Side-chain replacements in an antibody Fv against a peptidyl-prolyl isomerase

The starting design was an antibody Fv that sat against a peptidyl-prolyl cis-trans isomerase from Pseudomonadota, mostly through its heavy chain (HC), with a smaller footprint from its light chain (LC). Every structure and binding effect described here was computed, and none was measured.

Target sequence: MKLLSTAILGLTLTLALTACNKEKTPPAADTPAAASTPAAAPTAEVPTSAPAAAPVAATELQKIDTVVGTGKEAVAGATAVVHYTGWLFVPAAPDRHGDKFDSSVGREPFSFPLGGGQVIKGWDEGVQGMKVGGKRTLIVPASYGYGERGVGPIPPNSNLIFDVELLDVK

Starting design: VH: QITLKESGPTLVKPTQTLTLTCTFSGFSRNTGMIEVSWIRQPPGKALEWLASIFQFGQKSNNPSLKSRLTVTKDTSKNQVVLTMTNMDPVDTATYYCARIEYTIYPDDLTMVWGQGTLVTVSS VL: DIQMTQSPSSLSTSVGDRVTITCRASQGISDGLAWYQQKPGKAPKLLIYAASNLYSGVASRFSGSGSGTDFTFTISSLQPEDVATYFCQQTVIEPWTFGQGTKLEIK

Backbone model:
Amino acid sequence: MKLLSTAILGLTLTLALTACNKEKTPPAADTPAAASTPAAAPTAEVPTSAPAAAPVAATELQKIDTVVGTGKEAVAGATAVVHYTGWLFVPAAPDRHGDKFDSSVGREPFSFPLGGGQVIKGWDEGVQGMKVGGKRTLIVPASYGYGERGVGPIPPNSNLIFDVELLDVK
Amino acid sequence: QITLKESGPTLVKPTQTLTLTCTFSGFSRNTGMIEVSWIRQPPGKALEWLASIFQFGQKSNNPSLKSRLTVTKDTSKNQVVLTMTNMDPVDTATYYCARIEYTIYPDDLTMVWGQGTLVTVSS
Amino acid sequence: DIQMTQSPSSLSTSVGDRVTITCRASQGISDGLAWYQQKPGKAPKLLIYAASNLYSGVASRFSGSGSGTDFTFTISSLQPEDVATYFCQQTVIEPWTFGQGTKLEIK
């Protein structure tokens, strides 16, 4: 359960929101269950070297090409046509995929004007420079995603991870 | 356009389990993230969110109802089902389902409500 | 749980008047607030989401503003069909809670 923060939605909201949580009950507290014990980790160096801070995604958009495309390049002002899948970013999970919240696979590809401010900032910036045929993983900090309010299944302050395949540029 | 309809019993005795079904029909573009939520409104009182289920099966429940709530979905039937155990007269309310669709566009949403069904809990 | 306090609880005014309803959250909720209209016997209708975004198909006389804890809903010129109860809802921190409503009537 848990923890996410809060969550989500409800009839809400939208863009405005999200949030999740479940729990006023104190049920009992959730246990702590499982922590990873890093026990290990806490040496001064550890706290400092911050593996914990896994600079990963917390502060900047990351773009990781898993296949470099050979076709037309997506530049600001063009229309990008993609397939994508998005998950909450969970560093300890396999492939860092937390809960899946959206995917275009199995539906029509998604088209959007690149750099137009219509999609989340991580996409407006993160898809630029891909070439048709390419596949890219985007790790999107909350400030480049849905921010403090979240949306739908995406809680407030969530970092996200997307796999994006660029199918066409128009 | 999609429409929603709540169905289930309108009279339930205390301690029984209520099962309500929300059925969607009509056209949906299915181009985004889907949420189905259950909300109730006791006569003359404020709305209260009960539970939500999302496209890929994630769920959230109002913690004030503890573990009385279960929400499930059957995508092959276009249905979402709410189960609420141990009903009490205080649970008398109109029960609504609502479906919200969001996209990767932050300001894009579509919201549809069912007409609601009054459930009375009395002996 | 975040309490949503609406004010006033009821309001009676004339056609053509400007109507203002406020909603205060007990904690900051950014702009994650929605406004609904509900007429007797009907499901609520969404009017405003994300504090200030007008929902598709909603008349432009309705508007919303605010961020953080203090929010305002406005009808610029009251029409007879606007007689209803109006609710705010925060949608950021579970459980997503509603205000108690403002009943709007025409004198």
């Amino acid at each position: 359960m848990k923890l996410l923060s809060t969550a989500i939605l409800g009839l809400t909201l939208t863009l405005a929101l999200t949030a999740c949580n479940k729990e006023k009950t104190p049920p009992a507290a959730d246990t702590p269950a499982a922590a990873s014990t890093p026990a290990a980790a806490p040496t001064a160096e550890v706290p400092t070297s911050a593996p914990a801070a896994a600079p990963v995604a917390a502060t900047e958009l990351q773009k990781i090409d898993t296949v470099v495309g050979t076709g037309k390049e997506a530049v600001a002002g063009a229309t990008a046509v993609v397939h994508y899948t998005g998950w909450l970013f969970v560093p300890a999970a396999p492939d860092r995929h937390g809960d899946k919240f959206d995917s275009s696979v199995g539906r029509e590809p998604f088209s959007f004007p690149l750099g137009g401010g219509q999609v989340i900032k991580g996409w407006d910036e993160g898809v630029q420079g891909m070439k048709v045929g390419g596949k890219r993983t985007l790790i999107v900090p909350a400030s480049y995603g849905y921010g403090e309010r979240g949306v739908g299944p995406i809680p407030p302050n969530s970092n996200l991870i997307f796999d994006v395949e660029l199918l066409d540029v128009k | 356009q999609i429409t929603l309809k709540e169905s289930g019993p309108t009279l339930v005795k205390p301690t029984q389990t209520l099962t309500l079904t929300c059925t969607f029909s009509g056209f949906s573009r299915n181009t985004g993230m889907i949420e189905v939520s259950w909300i109730r409104q006791p006569p003359g009182k404020a709305l209260e969110w009960l539970a939500s289920i999302f496209q890929f099966g994630q769920k959230s429940n109002n913690p004030s109802l503890k573990s009385r709530l279960t929400v499930t979905k059957d995508t092959s039937k276009n249905q979402v089902v709410l189960t609420m155990t141990n009903m009490d007269p205080v649970d008398t309310a109109t029960y609504y389902c609502a479906r919200i669709e969001y996209t990767i566009y932050p300001d894009d949403l579509t919201m549809v409500w069912g007409q609601g069904t009054l459930v009375t809990v009395s002996s | 749980d975040i309490q949503m306090t609406q004010s006033p609880s009821s309001l009676s005014t004339s056609v053509g008047d400007r109507v203002t309803i406020t909603c205060r959250a007990s904690q900051g909720i950014s702009d994650g607030l929605a406004w609904y209209q509900q007429k007797p016997g009907k499901a609520p209708k969404l009017l405003i989401y994300a504090a200030s975004n007008l929902y598709s198909g909603v008349a432009s006389r309705f508007s919303g503003s605010g961020s953080g804890t203090d929010f305002t809903f406005t009808i610029s010129s009251l029409q007879p069909e606007d007689v209803a109860t109006y609710f705010c809802q925060q949608t950021v921190i579970e459980p997503w809670t509603f205000g108690q409503g403002t009943k709007l009537e025409i004198k």

Numbering runs sequentially along each chain and follows no antibody scheme. In CDR-H3, HC I104 lay in a hydrophobic pocket formed by target F110, V119, W123 and F162, with HC Y105 and P106 alongside. HC M33, F54, F56 and Q58 together covered target D99 to D102 and the loop at G152 and P153. LC D31 made a salt bridge with target R149, and LC V92 rested on target P156. Each step was made on the best design so far and compared with it.

The first step, HC D107F + LC D31I, was flagged for a large predicted loss of affinity. HC D107 had no stable partner, whereas LC D31 had been paired with target R149. The variant could not be placed reliably, so its contacts are unknown. Losing the salt bridge is a plausible cause, but two acids became hydrophobic at once and their effects cannot be separated.

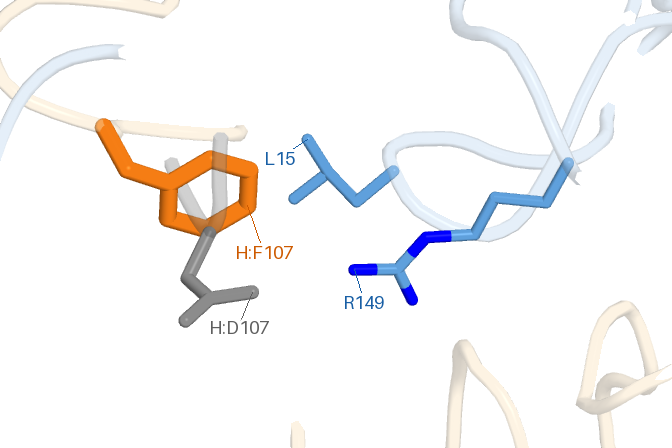
HC D107F laid onto the earlier pose near target L15 and R149, with the old side chain gray, the new one orange and target residues blue. Each close-up shows one of several predicted models, with close polar atoms joined by dashes; only those that persist from model to model count as bonds in the text.

HC I100Y + HC D108P weakened predicted affinity for the target. In CDR-H3, HC I100 had leaned on target L11, and the tyrosine found no lasting contact. HC position 108 had none before or after, and the Fv took a different pose. Either the bulkier ring or the proline's restricted backbone may have reshaped the loop.

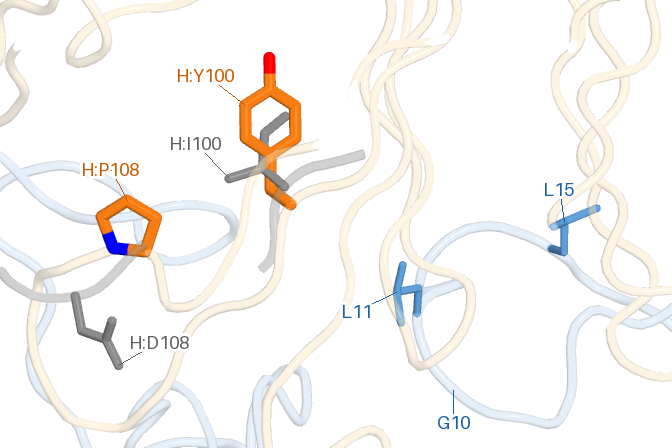
HC I100Y + HC D108P, with target G10, L11 and L15.

For LC V92Y, in CDR-L3, the direction of predicted binding was downward. The valine had sat against target P156, while the tyrosine, in a different pose, only grazed target I8, E148 and P156. A compact side chain probably fits against that proline more easily than a long aromatic one.

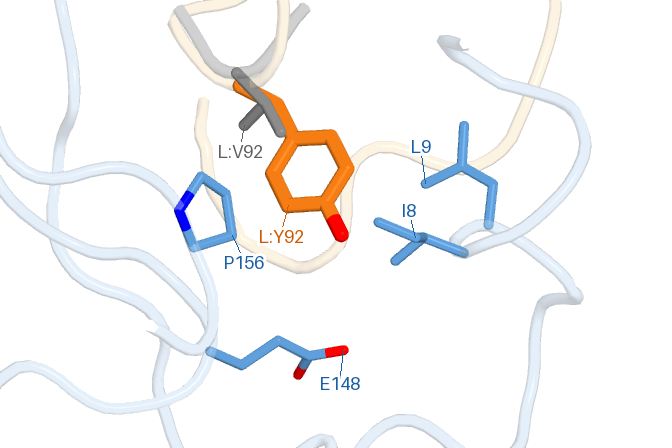
LC V92Y with target I8, L9, E148 and P156, the old binder laid onto the new pose.

As a result of LC D31Y, a great deal of predicted affinity was lost. The tyrosine in CDR-L1 still lay against target R149, but the salt bridge was gone and the pose had changed. This suggests that the arginine needs an opposite charge more than a surface to lie on, which would also fit the first step.

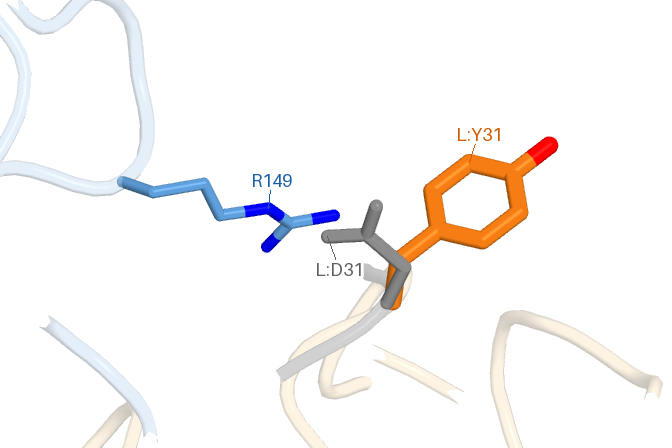
LC D31Y beside target R149, the old binder laid onto the new pose.

HC I104T came back with a predicted drop in affinity. The isoleucine had nestled among target F110, V119, W123 and F162. In a different pose, threonine made only glancing contact with target Y84, D102, F110, Q118, V119 and Y146. Being smaller and carrying a hydroxyl, it presumably filled this largely aromatic pocket poorly.

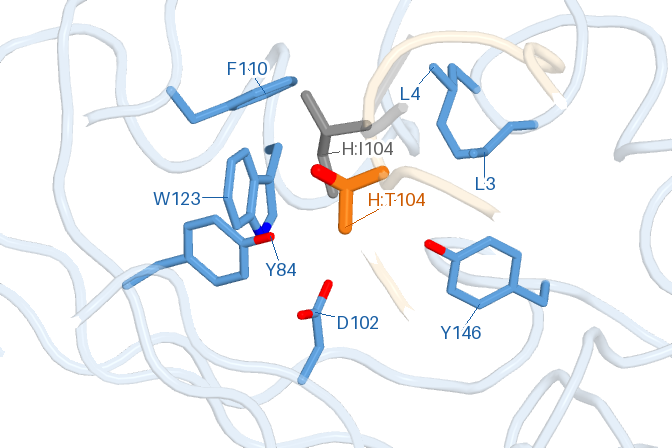
HC I104T, with target residues including Y84, D102, F110, W123 and Y146.

HC K59D + LC A50E lowered the computed affinity. HC position 59, in CDR-H2, held no steady contact with either side chain. LC A50, in CDR-L2, had brushed target R149, but the glutamate hydrogen-bonded to the backbone of target T12 in a different pose. These contacts do not explain the loss. The starting design remained the best design so far.

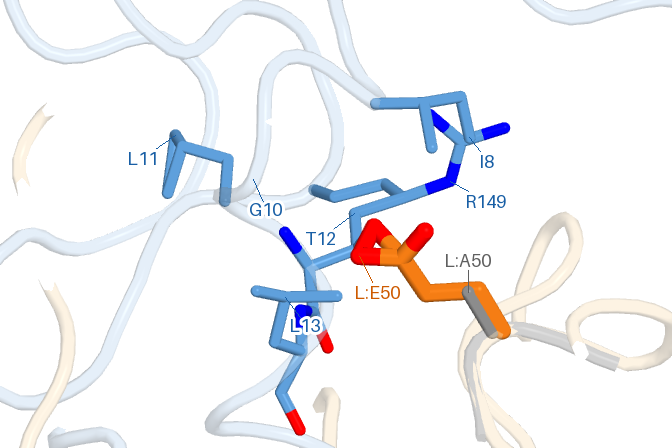
LC A50E with target I8, G10 to L13 and R149, the old binder laid onto the new pose.

With LC E94F, predicted binding moved upward, and the replacement was carried forward. The glutamate in CDR-L3 had no regular partner, and the phenylalanine merely skimmed target L3 and L4, near the N-terminus. So light a contact hardly accounts for the gain. The pose was different, and removing an unpaired charge may have helped the Fv settle.

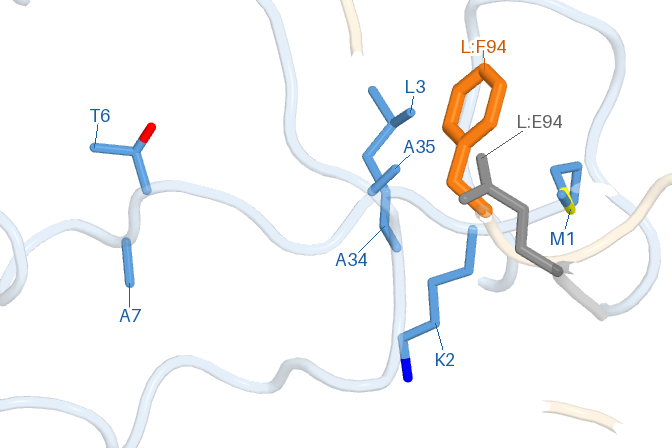
LC E94F, with target residues including M1, K2, L3, T6 and A7.

HC F54I resulted in a large loss of predicted affinity. The CDR-H2 ring had covered target G152 and P153, whereas isoleucine reached only P153. As the pose shifted, HC T103 and P106 lost their hold on target Y146, and LC V92 left target P156. A flat ring suits the exposed backbone of a glycine-proline pair, and here it may also have steadied more distant contacts.

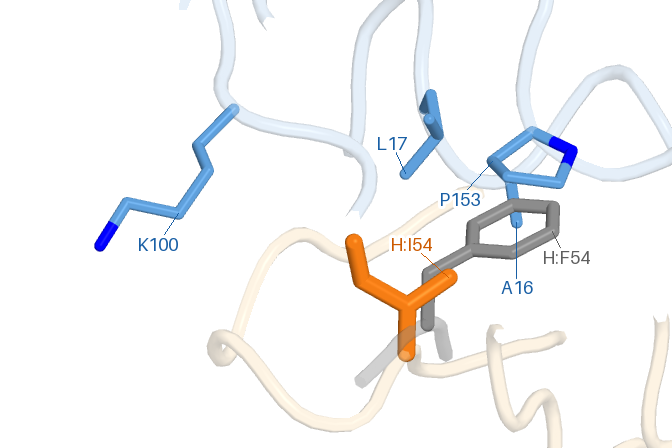
HC F54I with target A16, L17, K100 and P153, the old binder laid onto the new pose.

HC M33N was flagged for a steep fall in predicted affinity. The methionine in CDR-H1 had fitted against target F101, D102 and P153, and the asparagine instead hydrogen-bonded to target D102 and R107. In the shifted pose, a backbone bond to target R107 passed from HC N30 to G32 and HC F56 gained target S103, but HC Q58 lost target D99 and HC Y102 lost target G152. The new polar contacts apparently could not replace a nonpolar side chain spanning two parts of the target.

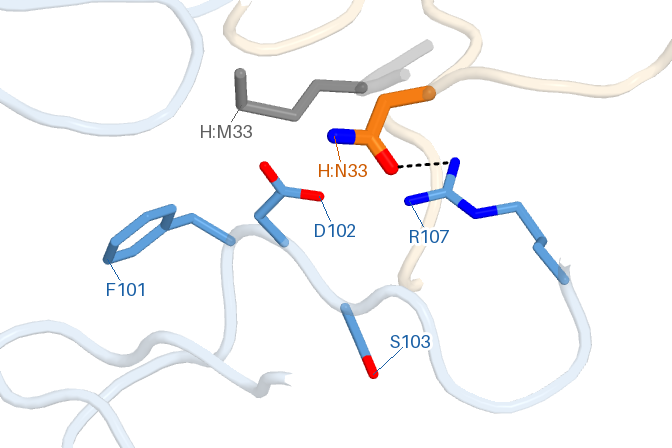
HC M33N with target F101, D102, S103 and R107, the old binder laid onto the new pose.

HC M33L + LC F94Y sharply weakened modelled affinity. Leucine touched the same target residues as methionine, F101, D102 and P153, while LC position 94 exchanged a faint contact with target L3 and L4 for one with G152. The pose shifted, but the contacts offer no clear explanation. Branched leucine may fit less well than flexible methionine, though this step alone could not assign the loss.

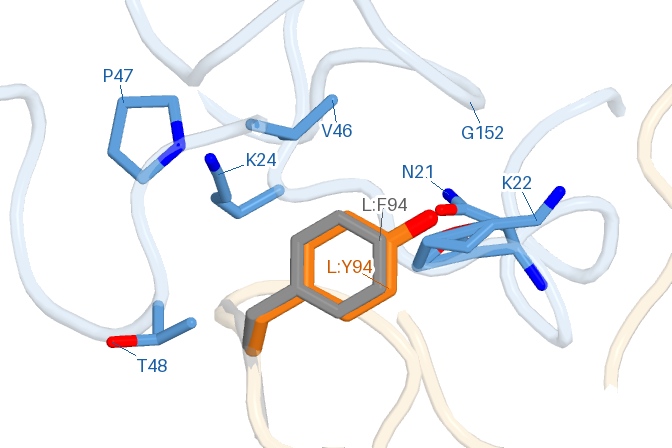
LC F94Y with target residues including N21, K22, P47 and G152, the old binder laid onto the new pose.

For HC Q58I + LC F94M, predicted binding went down. HC Q58, in CDR-H2, had touched target D99 and hydrogen-bonded to the backbone of target K100. Isoleucine kept D99 and added target F101 but could not make that bond, and LC M94 had no consistent contact. The shifted pose also brought HC G32 to target R107 and HC F56 to target S103. The missing hydrogen bond, the missing LC ring or both may have outweighed those additions.

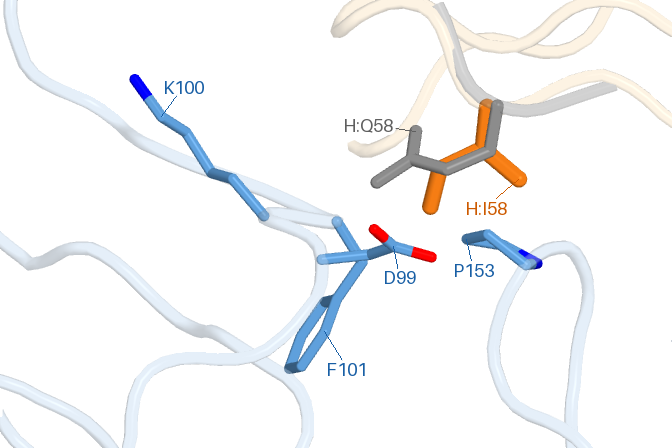
HC Q58I with target D99, K100, F101 and P153, the old binder laid onto the new pose.

As a result of HC F56L, predicted affinity was lost. Leucine in CDR-H2 still met target K100, F101 and D102, but the pose shifted and HC Q58 came away from target D99. The broader phenylalanine probably covered this stretch better and supported its neighbour. The best design so far still carried only LC E94F.

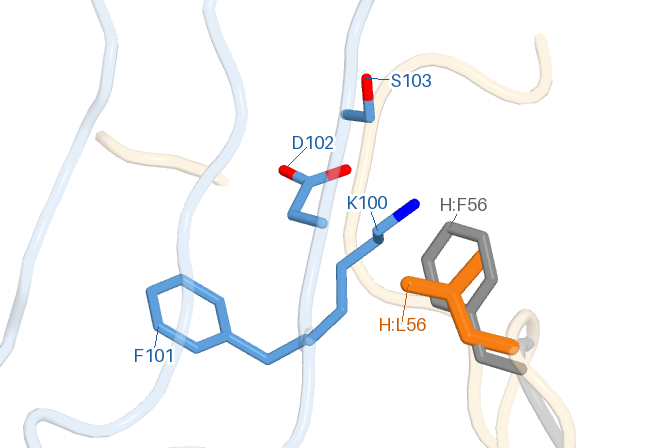
HC F56L, with target K100, F101, D102 and S103.

HC I104L + LC F94Y came back with a predicted gain in affinity, and both replacements were kept. With a shift in pose, leucine retained target Y84, F110, W123 and F162 and the backbone-to-backbone hydrogen bond with target I120, while trading side-chain contact with V119 for I120. LC Y94 grazed target G152 in place of L3 and L4. Leucine may suit the pocket better, but neither replacement was tried alone. Since LC F94Y was tolerated here, HC M33L became the likelier cause of that earlier pair's loss.

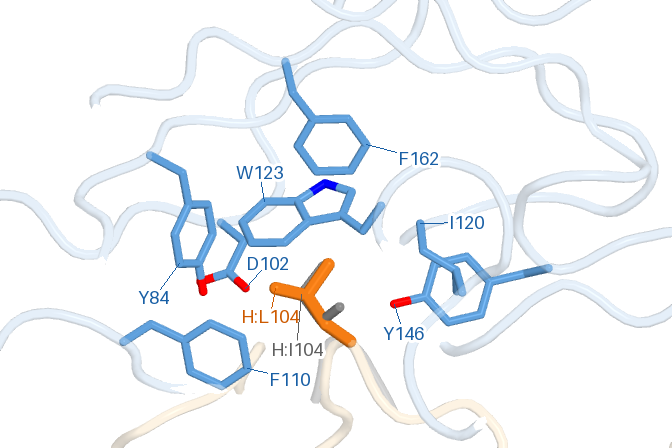
HC I104L, with target Y84, D102, F110, I120, W123, Y146 and F162.

HC L104F greatly reduced predicted affinity. The ring still contacted target Y84, F110, W123 and F162, along with V119, but the backbone bond to target I120 disappeared. HC T103 and P106 also lost target Y146 as the pose shifted. Phenylalanine was probably too large to let the loop seat fully, so hydrophobicity alone did not seem to satisfy this pocket.

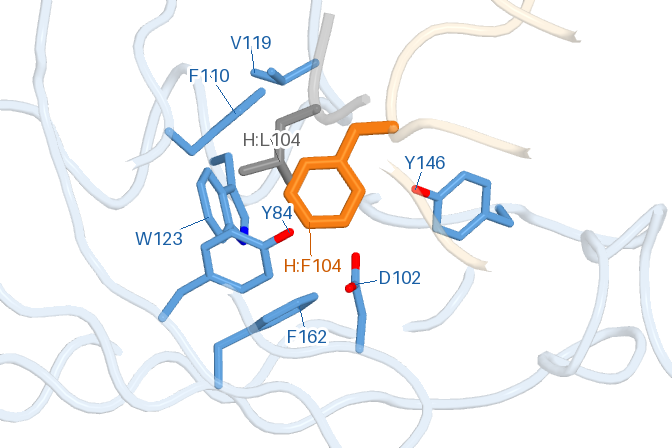
HC L104F, with target Y84, D102, F110, V119, W123, Y146 and F162.

With HC P106F, the direction of modelled binding was downward. Proline had rested on target V119, I120 and Y146, whereas phenylalanine made just a main-chain hydrogen bond with target Q118. In the shifted pose, HC T103 lost its bond to target Y146, and HC L104 lost both its packing and its bond with target I120. The proline likely held CDR-H3 in the shape those neighbours needed.

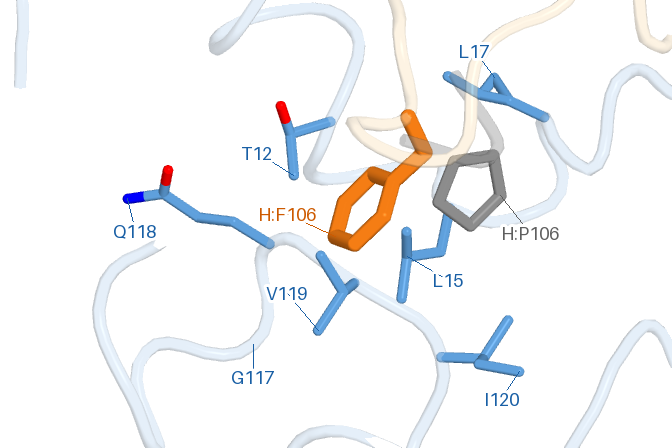
HC P106F with target residues including G117 to I120, the old binder laid onto the new pose.

As a result of HC Y105N, predicted affinity was gained, and the replacement was kept. Tyrosine had lain across target F110, Q118 and V119, and asparagine touched only Q118. As the pose shifted, however, target R149 gained a hydrogen bond from the HC P106 backbone and a salt bridge with HC D107. HC L104 moved its packing from target I120 to V119, which HC P106 released. The smaller side chain may have freed the loop to reach the arginine.

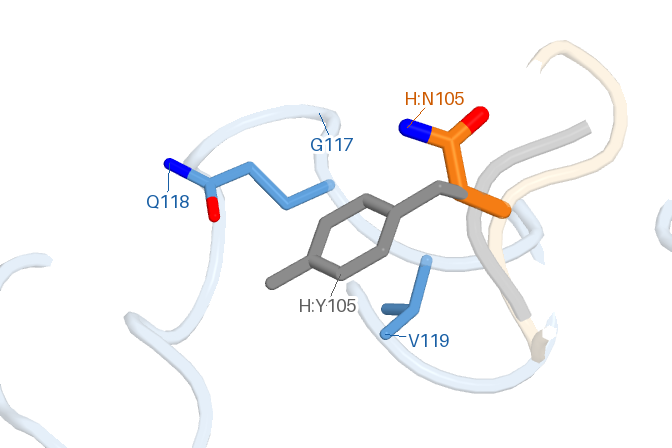
HC Y105N with target G117, Q118 and V119, the old binder laid onto the new pose.

That variant was the best design overall, differing from the start by HC I104L + HC Y105N + LC E94Y. Its predicted binding was far better than the starting design's, and its interface was modelled with confidence.

Final design: VH: QITLKESGPTLVKPTQTLTLTCTFSGFSRNTGMIEVSWIRQPPGKALEWLASIFQFGQKSNNPSLKSRLTVTKDTSKNQVVLTMTNMDPVDTATYYCARIEYTLNPDDLTMVWGQGTLVTVSS VL: DIQMTQSPSSLSTSVGDRVTITCRASQGISDGLAWYQQKPGKAPKLLIYAASNLYSGVASRFSGSGSGTDFTFTISSLQPEDVATYFCQQTVIYPWTFGQGTKLEIK

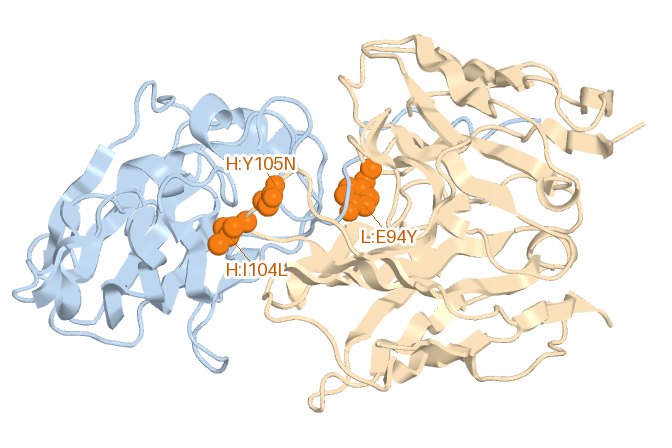
The whole final complex, with the target pale blue, the binder pale orange and the side chains that differ from the start as orange spheres.

Against this target, the predictions favor a medium-sized aliphatic side chain at HC 104, in the pocket lined by target Y84, F110, V119, W123 and F162. The surrounding loop should keep its backbone bonds to target I120 and Y146, with proline at HC 106 and asparagine preferred to tyrosine at HC 105. Target R149 is best met by acids, here LC D31 and HC D107. Across target D99 to D102, G152 and P153, the predictions favor methionine at HC 33, aromatic rings at HC 54 and 56 and, less certainly, glutamine at HC 58. They also prefer compact valine at LC 92 and an aromatic residue at LC 94, although contacts do not explain the latter. The things to avoid are a small polar or bulky aromatic residue in the pocket, removal of the charge at LC 31, and trading the CDR-H2 rings for aliphatic side chains.